# Side-chain chemistry of a nanobody interface with a Stage 0 sporulation protein A homolog

A surface that mixes exposed leucines with charges of both signs poses a double problem: a binder must cover the nonpolar side chains while leaving the nearby polar groups with partners or access to water. The largely helical site examined here, on a bacterial Stage 0 sporulation protein A homolog, was such a surface. The binder was a 114-residue nanobody (VHH). All structures and binding effects described below were computed, and none was measured.

Target sequence: MIRIVVVEDEILVKKGLILTTDWQKYGCEVVGEASNGLEGVQLIDRVKPDIVITDIRMPGLDGIKMIESLKENGVSPEFIIITGYGEFEYARKALKLGVRDFLVKPIDDDDLDNALTNTCQAVLDKQRIEKIRDKLDNIGESRVMLFKEYIVDQVSEDDYVGRAVKYISLNYSMDITVKTVADNLFISESYLSRLFKLKVGQTFGDYLTYYRIKKACEYLREPDGKIYEIAEKIGYRDQRYFSLIFKKLVGVTPKEFRDKLNSRL

Starting nanobody: DVQLQESGGGLVQAGGSLRLSCAASGSIDDLNIIGWWRQAPGKEREFVARILNSRSILLADSVKGRFTISIDSAENTLALQMNRLKPEDTAVYYCFAISEDVYWGQGTQVTVSS

Here is the predicted structure of the unmutated complex.
């Protein structure tokens, strides 16, 4: 259950948000509320919520200073900022502090739905990564755990790298090569290879390998599943080769990875 | 100081309908938020529906398409029309309002039998 604190000095905004949001839809619960930034800092430090929804402008300690104070103390929830019209400079400061999202008053129901959906997903992703890291002490800085998908919101026809990454995400389980993808995009193999390395920072082959091994880590979270079946699902026909690549990139064998993950739960 | 009084609860068979009403001591049109919560036995309270500024309606996903919420200005009441009721809709339904403070009704029991 994702734990939420709301910090807001206006009763209508605070209680309206708390009482009329379908928190269970997002797998969330409100575990506290505060009416000002100082009260907010104390509550958040004590409760350690996953998400803080806070007004920027509050009497006493404002939302920006509250976030700064929490960061100095090593408390780092995801923040959603509530802001009014014409508060651009406050919003800009909050962006520099790495807040997840903003809600402009009066809060629109669709904007709130989007902010909660995206922020809750970010919290779940962070928790998954941290659990894996905690259970696998020797892979804390593993290149696979630090591997980031090249994400595109919309793929234009001119974005060959974005189209190639999309193709990989849908077809990684099949025997694909840079030639396969280049042919699908109607461009040369050498052109795609050059663009891909330039924009992604990795070769096509390395990106595909990391993507597959990251997917293997996700499948290995499930306690029942034969290693050879997982190898096939991610595009490896030879389980022995899969296990060697997995160990090289992750630092432990697939069996060791699953055993350590399961023993700590 | 707003007082809220619910009515219209009762026993109904699955697939049936009920209409809940909530009477307010002052003008409902002066309330910023008015709506319904419910609490099933052994479960946490959950949001059902609300009207914001007599205009903007929000329904919980679990009741969307089955429940409608409205204000009757002539009767000064908030209504919740509940159609295609399911056993899981069994709960105490509370009327609430928010303005300068939060106000709650006493609740009305809705029981849906299978």

Residues were numbered sequentially along each chain, without an antibody numbering scheme. In the starting model, the nanobody's CDR1 loop lay against target L12, CDR2 reached target T20 and D109, and CDR3 covered target L12, K15, L19 and T20. The framework also took part. Its W37 and W104 rested on target L19, with W37 hydrogen-bonding to that residue's backbone, while F47 met target T20 and D22, and D61 formed a salt bridge with target K25.

All edits were in the nanobody. Each variant was built from and compared with the best design up to that point, called the parent.

## 1. S99→Q

S99 in CDR3, which only grazed target I11 and L12, was lengthened to glutamine. Predicted binding was essentially unchanged, and the starting design remained the parent. Q99 grazed the same residues, so its extra reach apparently found no useful partner.

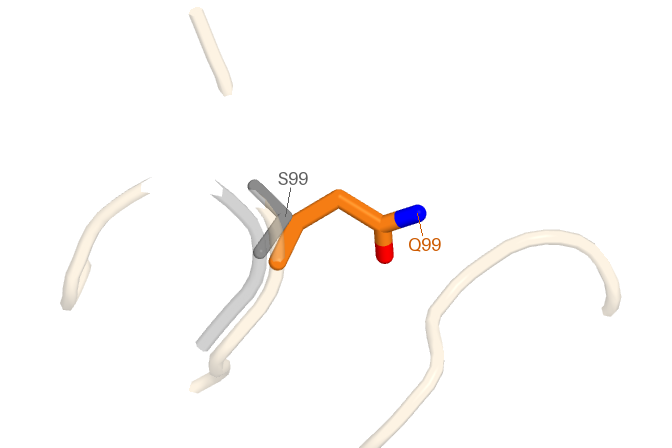
S99→Q, with the old side chain in gray and the new in orange; target residues, blue in these close-ups, were too distant to be drawn here. These views use one predicted model apiece and draw its polar contacts as dashes; the description keeps to bonds found in a majority of the models.

## 2. E100→Y

Tyrosine replaced E100, a CDR3 residue in marginal contact with target I11. By the model, the variant was about as likely to bind as the parent, and it was not kept. Y100 stayed at the fringe of target I11, probably burying little of its ring.

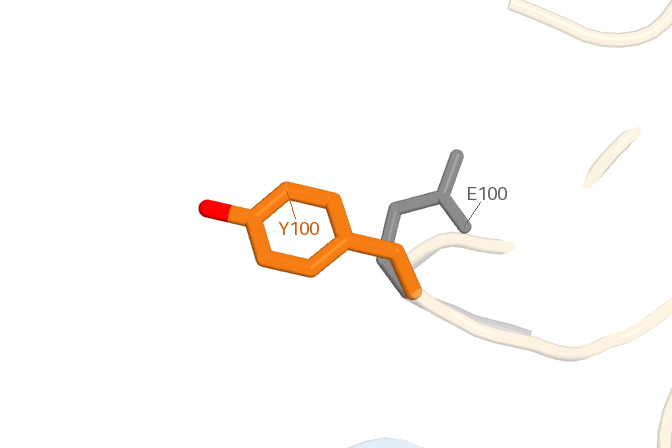
E100→Y, with no target residue near enough to be drawn.

## 3. E100→F

The same glutamate, at the edge of target I11, was changed to phenylalanine. The edit made no appreciable difference to predicted binding and was set aside. F100 also just brushed target I11, suggesting that a more hydrophobic side chain was not enough to draw this position into the interface.

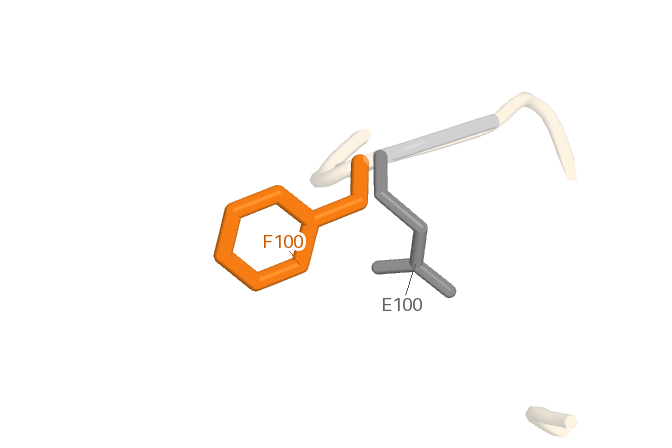
E100→F, with no target residue within drawing range.

## 4. R50→Y

R50 in CDR2, which lay against target T20 and formed a salt bridge with target D109, became tyrosine. This was predicted to weaken binding greatly, and arginine was retained. The variant could not be placed reliably on the target, leaving its contacts unknown. A neutral ring cannot reproduce arginine's charge pairing with a carboxylate, so loss of the salt bridge was a plausible cause.

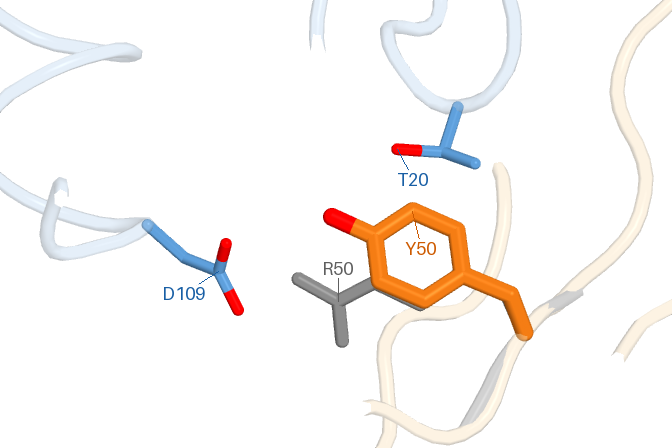
R50→Y laid onto the parent's pose, with target T20 and D109.

## 5. I98→P

Proline was introduced at I98, where CDR3 nestled against target L12, K15 and L19. The variant was far less likely to bind, by the model, and was discarded. No dependable arrangement of the complex emerged. Proline restricts the backbone and removes its amide hydrogen, so it may have distorted the stretch of CDR3 facing these residues.

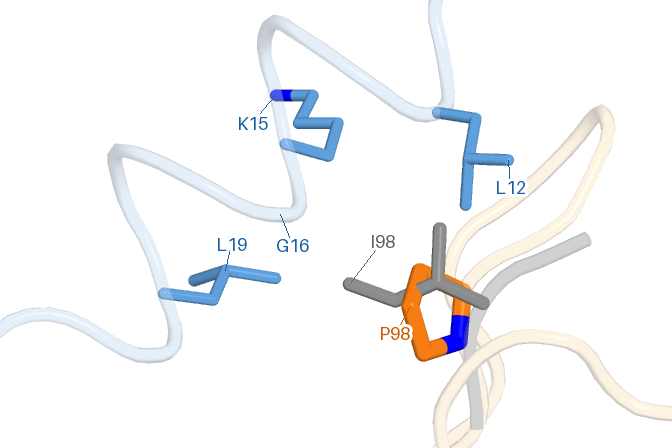
I98→P superimposed on the parent's pose, beside target L12, K15, G16 and L19.

## 6. F96→S

F96, at the base of CDR3 and in contact with target T20, was exchanged for serine. Predicted binding weakened sharply, so the parent stood. The model settled on no trustworthy pose, and there were no new contacts to explain the result. One possibility was that serine's hydroxyl lacked a hydrogen-bond partner in the space vacated by the ring.

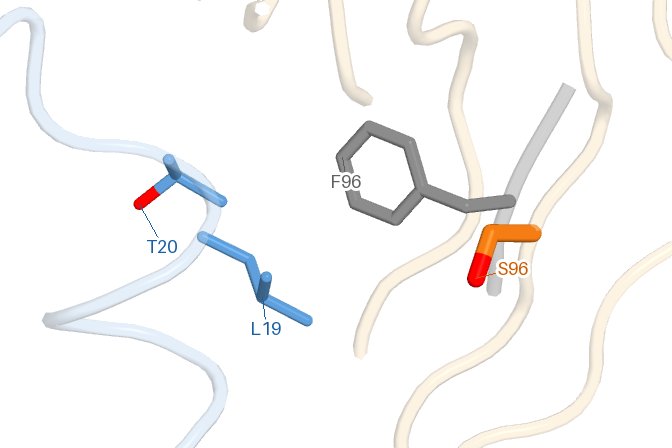
F96→S, shown with target L19 and T20.

## 7. S54→N/L58→K

Two CDR2 residues changed together: S54, which had no persistent contact with the target, became asparagine, and L58, which leaned on target D109, became lysine. The pair was predicted to strengthen binding, and this variant became the parent.

N54 remained out of steady contact. K58 still lay against target D109 and added a hydrogen bond to the backbone of target T20. Lysine offers a hydrocarbon stem tipped with a positive hydrogen-bond donor, which plausibly suited this acidic neighborhood better than leucine did. Neither edit was tested alone, however, so the gain belonged to the pair.

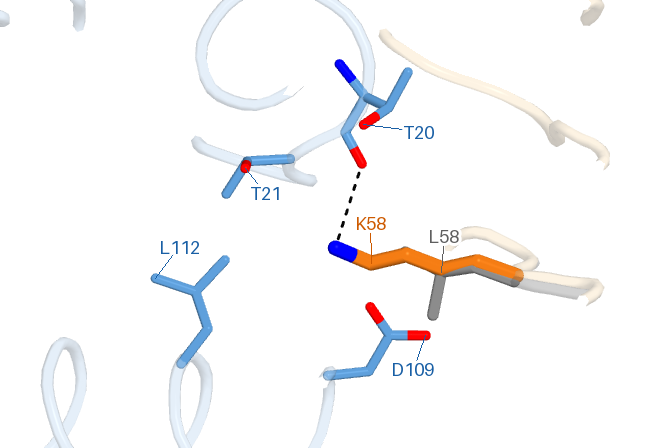
L58→K among target T20, T21, D109 and L112.

## 8. R55→G/E100→D

Glycine replaced R55, a CDR2 residue with no lasting target contact, while E100, at the margin of target I11, was shortened to aspartate. By the model, this variant was more likely to bind, and both edits were carried forward.

G55 made no steady contact either, and D100 merely skimmed target I11, so the contacts did not explain the improvement. A change in loop conformation or overall charge may have contributed, but the effects of the two edits could not be separated.

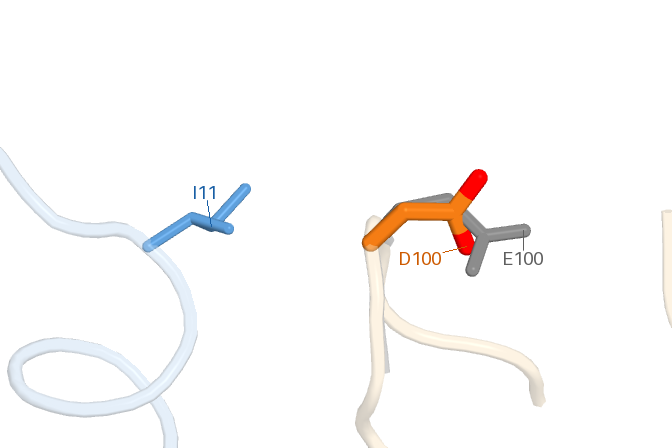
E100→D, shown with target I11.

## 9. S99→V/D100→N

In CDR3, S99 became valine and D100 became asparagine. Both had lightly brushed target I11, and S99 had also brushed target L12. Predicted binding stayed about level, and neither edit was adopted. V99 grazed only target L12, and N100 grazed target I11. Adding a nonpolar branch and removing a charge seemed to matter little this far toward the rim.

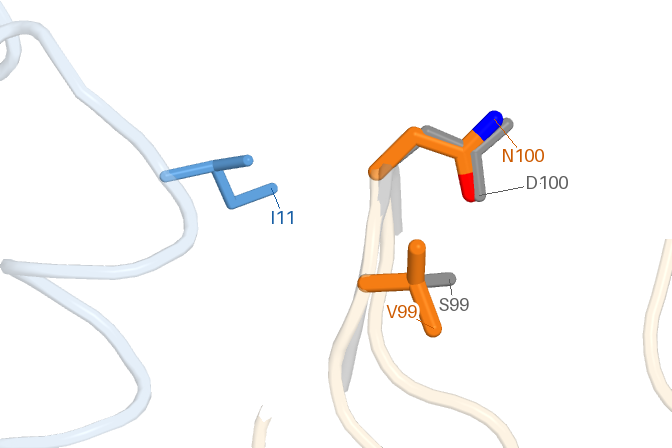
S99→V/D100→N, with target I11 alongside.

## 10. N32→M/I33→L

The CDR1 neighbors N32 and I33, both resting against target L12, were changed to methionine and leucine, respectively. Together, the edits were predicted to weaken binding severely, and they were dropped. The model gave no reliable bound geometry. Although both new side chains were hydrophobic, the fit around target L12 may have depended on asparagine's compact polar group, isoleucine's branching near the backbone, or both.

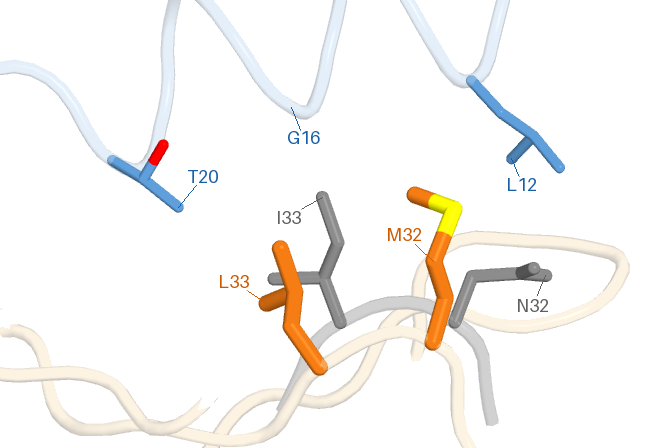
N32→M/I33→L, with target L12, G16 and T20.

## 11. S99→T

Threonine added a methyl group to S99, which sat at the outskirts of target I11 and L12. The variant was neither clearly more nor less likely to bind, by the model, and serine stayed. T99 had only a glancing contact with target L12, consistent with a position too peripheral to discriminate among the side chains tried.

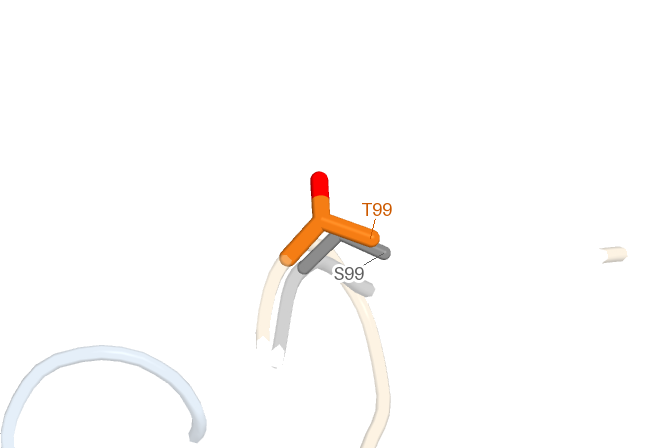
S99→T, with no target residue close enough to appear.

## 12. D100→S

D100, in faint contact with target I11, was replaced by serine. Binding was predicted to remain much the same, and the parent was retained. S100 touched target I11 just as faintly. Together with the earlier aromatic and amide replacements, this suggested that position 100 needed neither a negative charge nor a particular size.

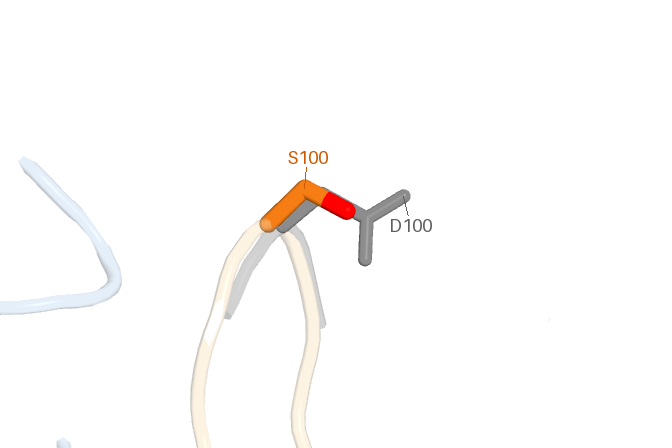
D100→S, with the target too distant to be drawn.

## 13. I98→V

Valine shortened I98 by one carbon where it met target L12, K15 and L19. Predicted binding hardly moved, and the edit was not taken forward. V98 held on to target L12 but no longer pressed against target K15 or L19. Set beside the proline variant, this implied that a branched nonpolar residue with an ordinary backbone mattered more than isoleucine's full reach.

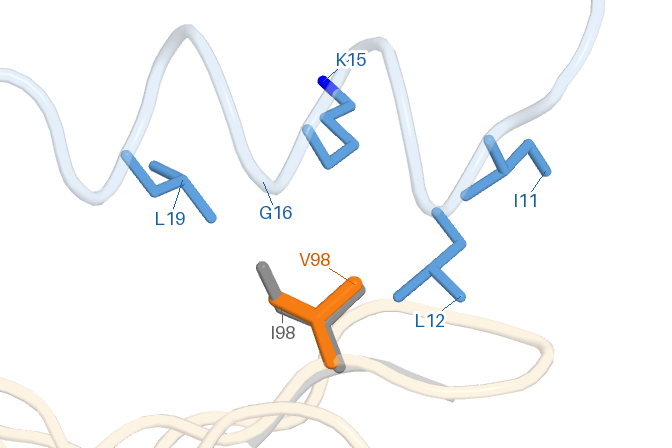
I98→V, with target I11, L12, K15, G16 and L19.

## 14. R50→F/D101→L

Phenylalanine replaced R50, the neighbor of target T20 and salt-bridge partner of target D109, and leucine replaced D101, a CDR3 residue that scarcely reached target I11. By the model, the variant was much less likely to bind, and it was rejected.

Its position on the target could not be established. The result echoed R50→Y, in which a neutral ring also displaced the charge facing target D109, although a contribution from D101→L could not be excluded.

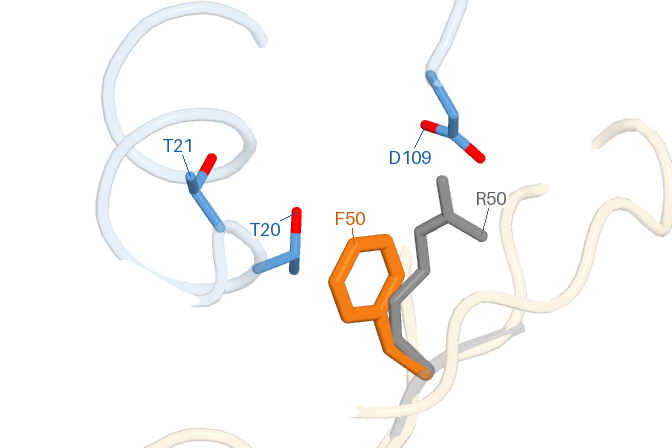
R50→F laid onto the parent's pose, near target T20, T21 and D109.

## 15. I33→F/K58→R

I33, which contacted target L12, was enlarged to phenylalanine, and K58, which hydrogen-bonded to the backbone of target T20, became arginine. A large weakening of binding was predicted, and the parent was kept.

F33 nevertheless touched target L12, G16 and T20, while R58 preserved the backbone hydrogen bond and gained a salt bridge with target D109. These contacts did not account for the loss. The bulkier side chains may have crowded the interface, but neither edit could be blamed individually.

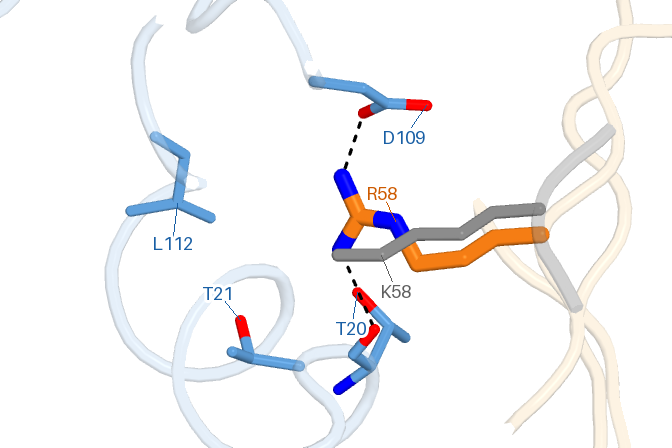
K58→R, with target T20, T21, D109 and L112.

## 16. I33→R/F96→V

Arginine took the place of I33, beside target L12, and valine took the place of F96, beside target T20. The combination was predicted to weaken binding substantially and was not retained. No credible pose was obtained. A long, charged side chain could have been costly against a leucine, and valine could have fitted poorly at the base of CDR3, but the variant did not distinguish these possibilities.

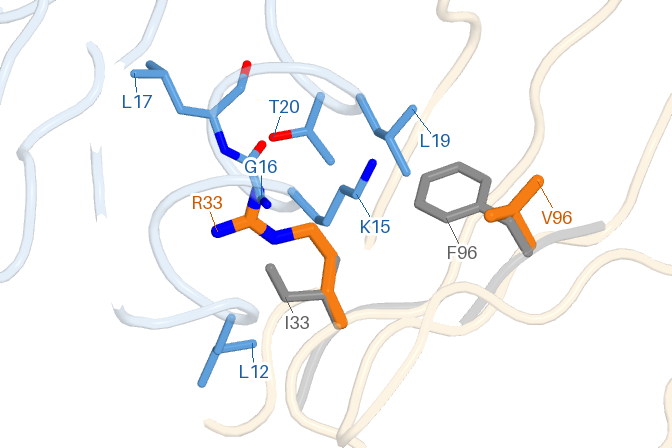
I33→R/F96→V placed on the parent's pose, with target L12, K15, G16, L17, L19 and T20.

## 17. F96→G

Glycine removed the side chain of F96, which had rested on target T20. The edit was predicted to strengthen binding and was kept.

G96 had no steady contact with the target, but framework W37 now lay against target T20. Removing the ring may have let the target settle closer to this tryptophan. Small size alone was an insufficient explanation, since serine had been strongly disfavored here, albeit in an earlier parent. Glycine's backbone freedom or its lack of any side chain might have made the difference.

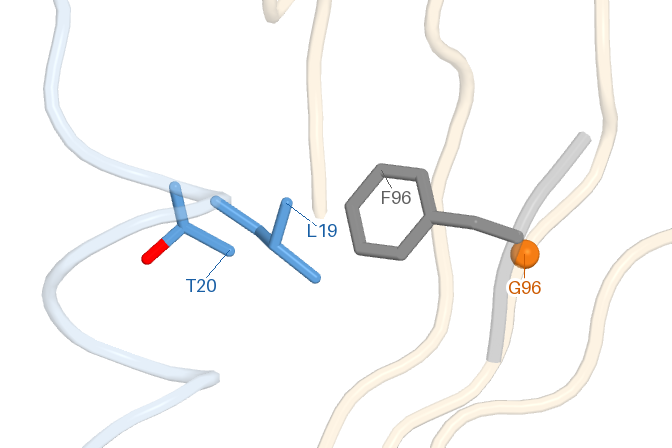
F96→G, shown with target L19 and T20.

## The final design and the target's preferences

The best design overall was variant 17, which carried S54→N/R55→G/L58→K/F96→G/E100→D. By the model, it was far more likely to bind than the starting nanobody, and its interface was predicted with confidence.

Final nanobody: DVQLQESGGGLVQAGGSLRLSCAASGSIDDLNIIGWWRQAPGKEREFVARILNNGSIKLADSVKGRFTISIDSAENTLALQMNRLKPEDTAVYYCGAISDDVYWGQGTQVTVSS

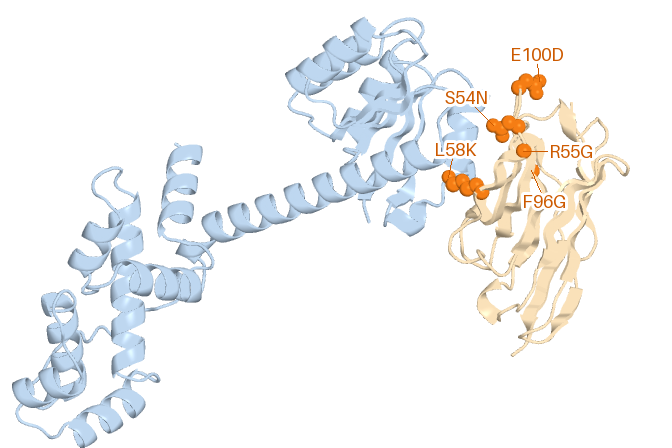
The whole final complex, with the target in pale blue, the nanobody in pale orange and the side chains that differ from the start as orange spheres.

The predictions favored a close, largely nonpolar cover for the target helix bearing L12, K15, L19 and T20. Nanobody N32 and I33 met target L12, while I98 and V102 extended the cover toward target L19. Framework W37, F47 and W104 supplied aromatic surfaces around that leucine, and D61 contacted target D22 and K25, although these framework residues and V102 were never varied. Position 98 accepted isoleucine or valine, and glycine was the preferred residue among those tried at 96.

Near target T20 and D109, the predictions favored long, positive side chains: arginine at nanobody position 50 for the salt bridge, and lysine at 58, introduced together with N54, for the backbone hydrogen bond. G55 and D100 were also favored as a pair, without an evident contact to explain why, while positions 99 and 100 otherwise tolerated varied chemistry.

The predictions argued against aromatic rings at nanobody position 50, proline at 98 and serine at 96. They also advised caution in replacing I33, since every variant that did so was far less likely to bind, by the model, though each carried a second edit. Overall, they favored a compact fit over the target's leucines and a positive partner for its D109, with no reward for added bulk or contacts alone.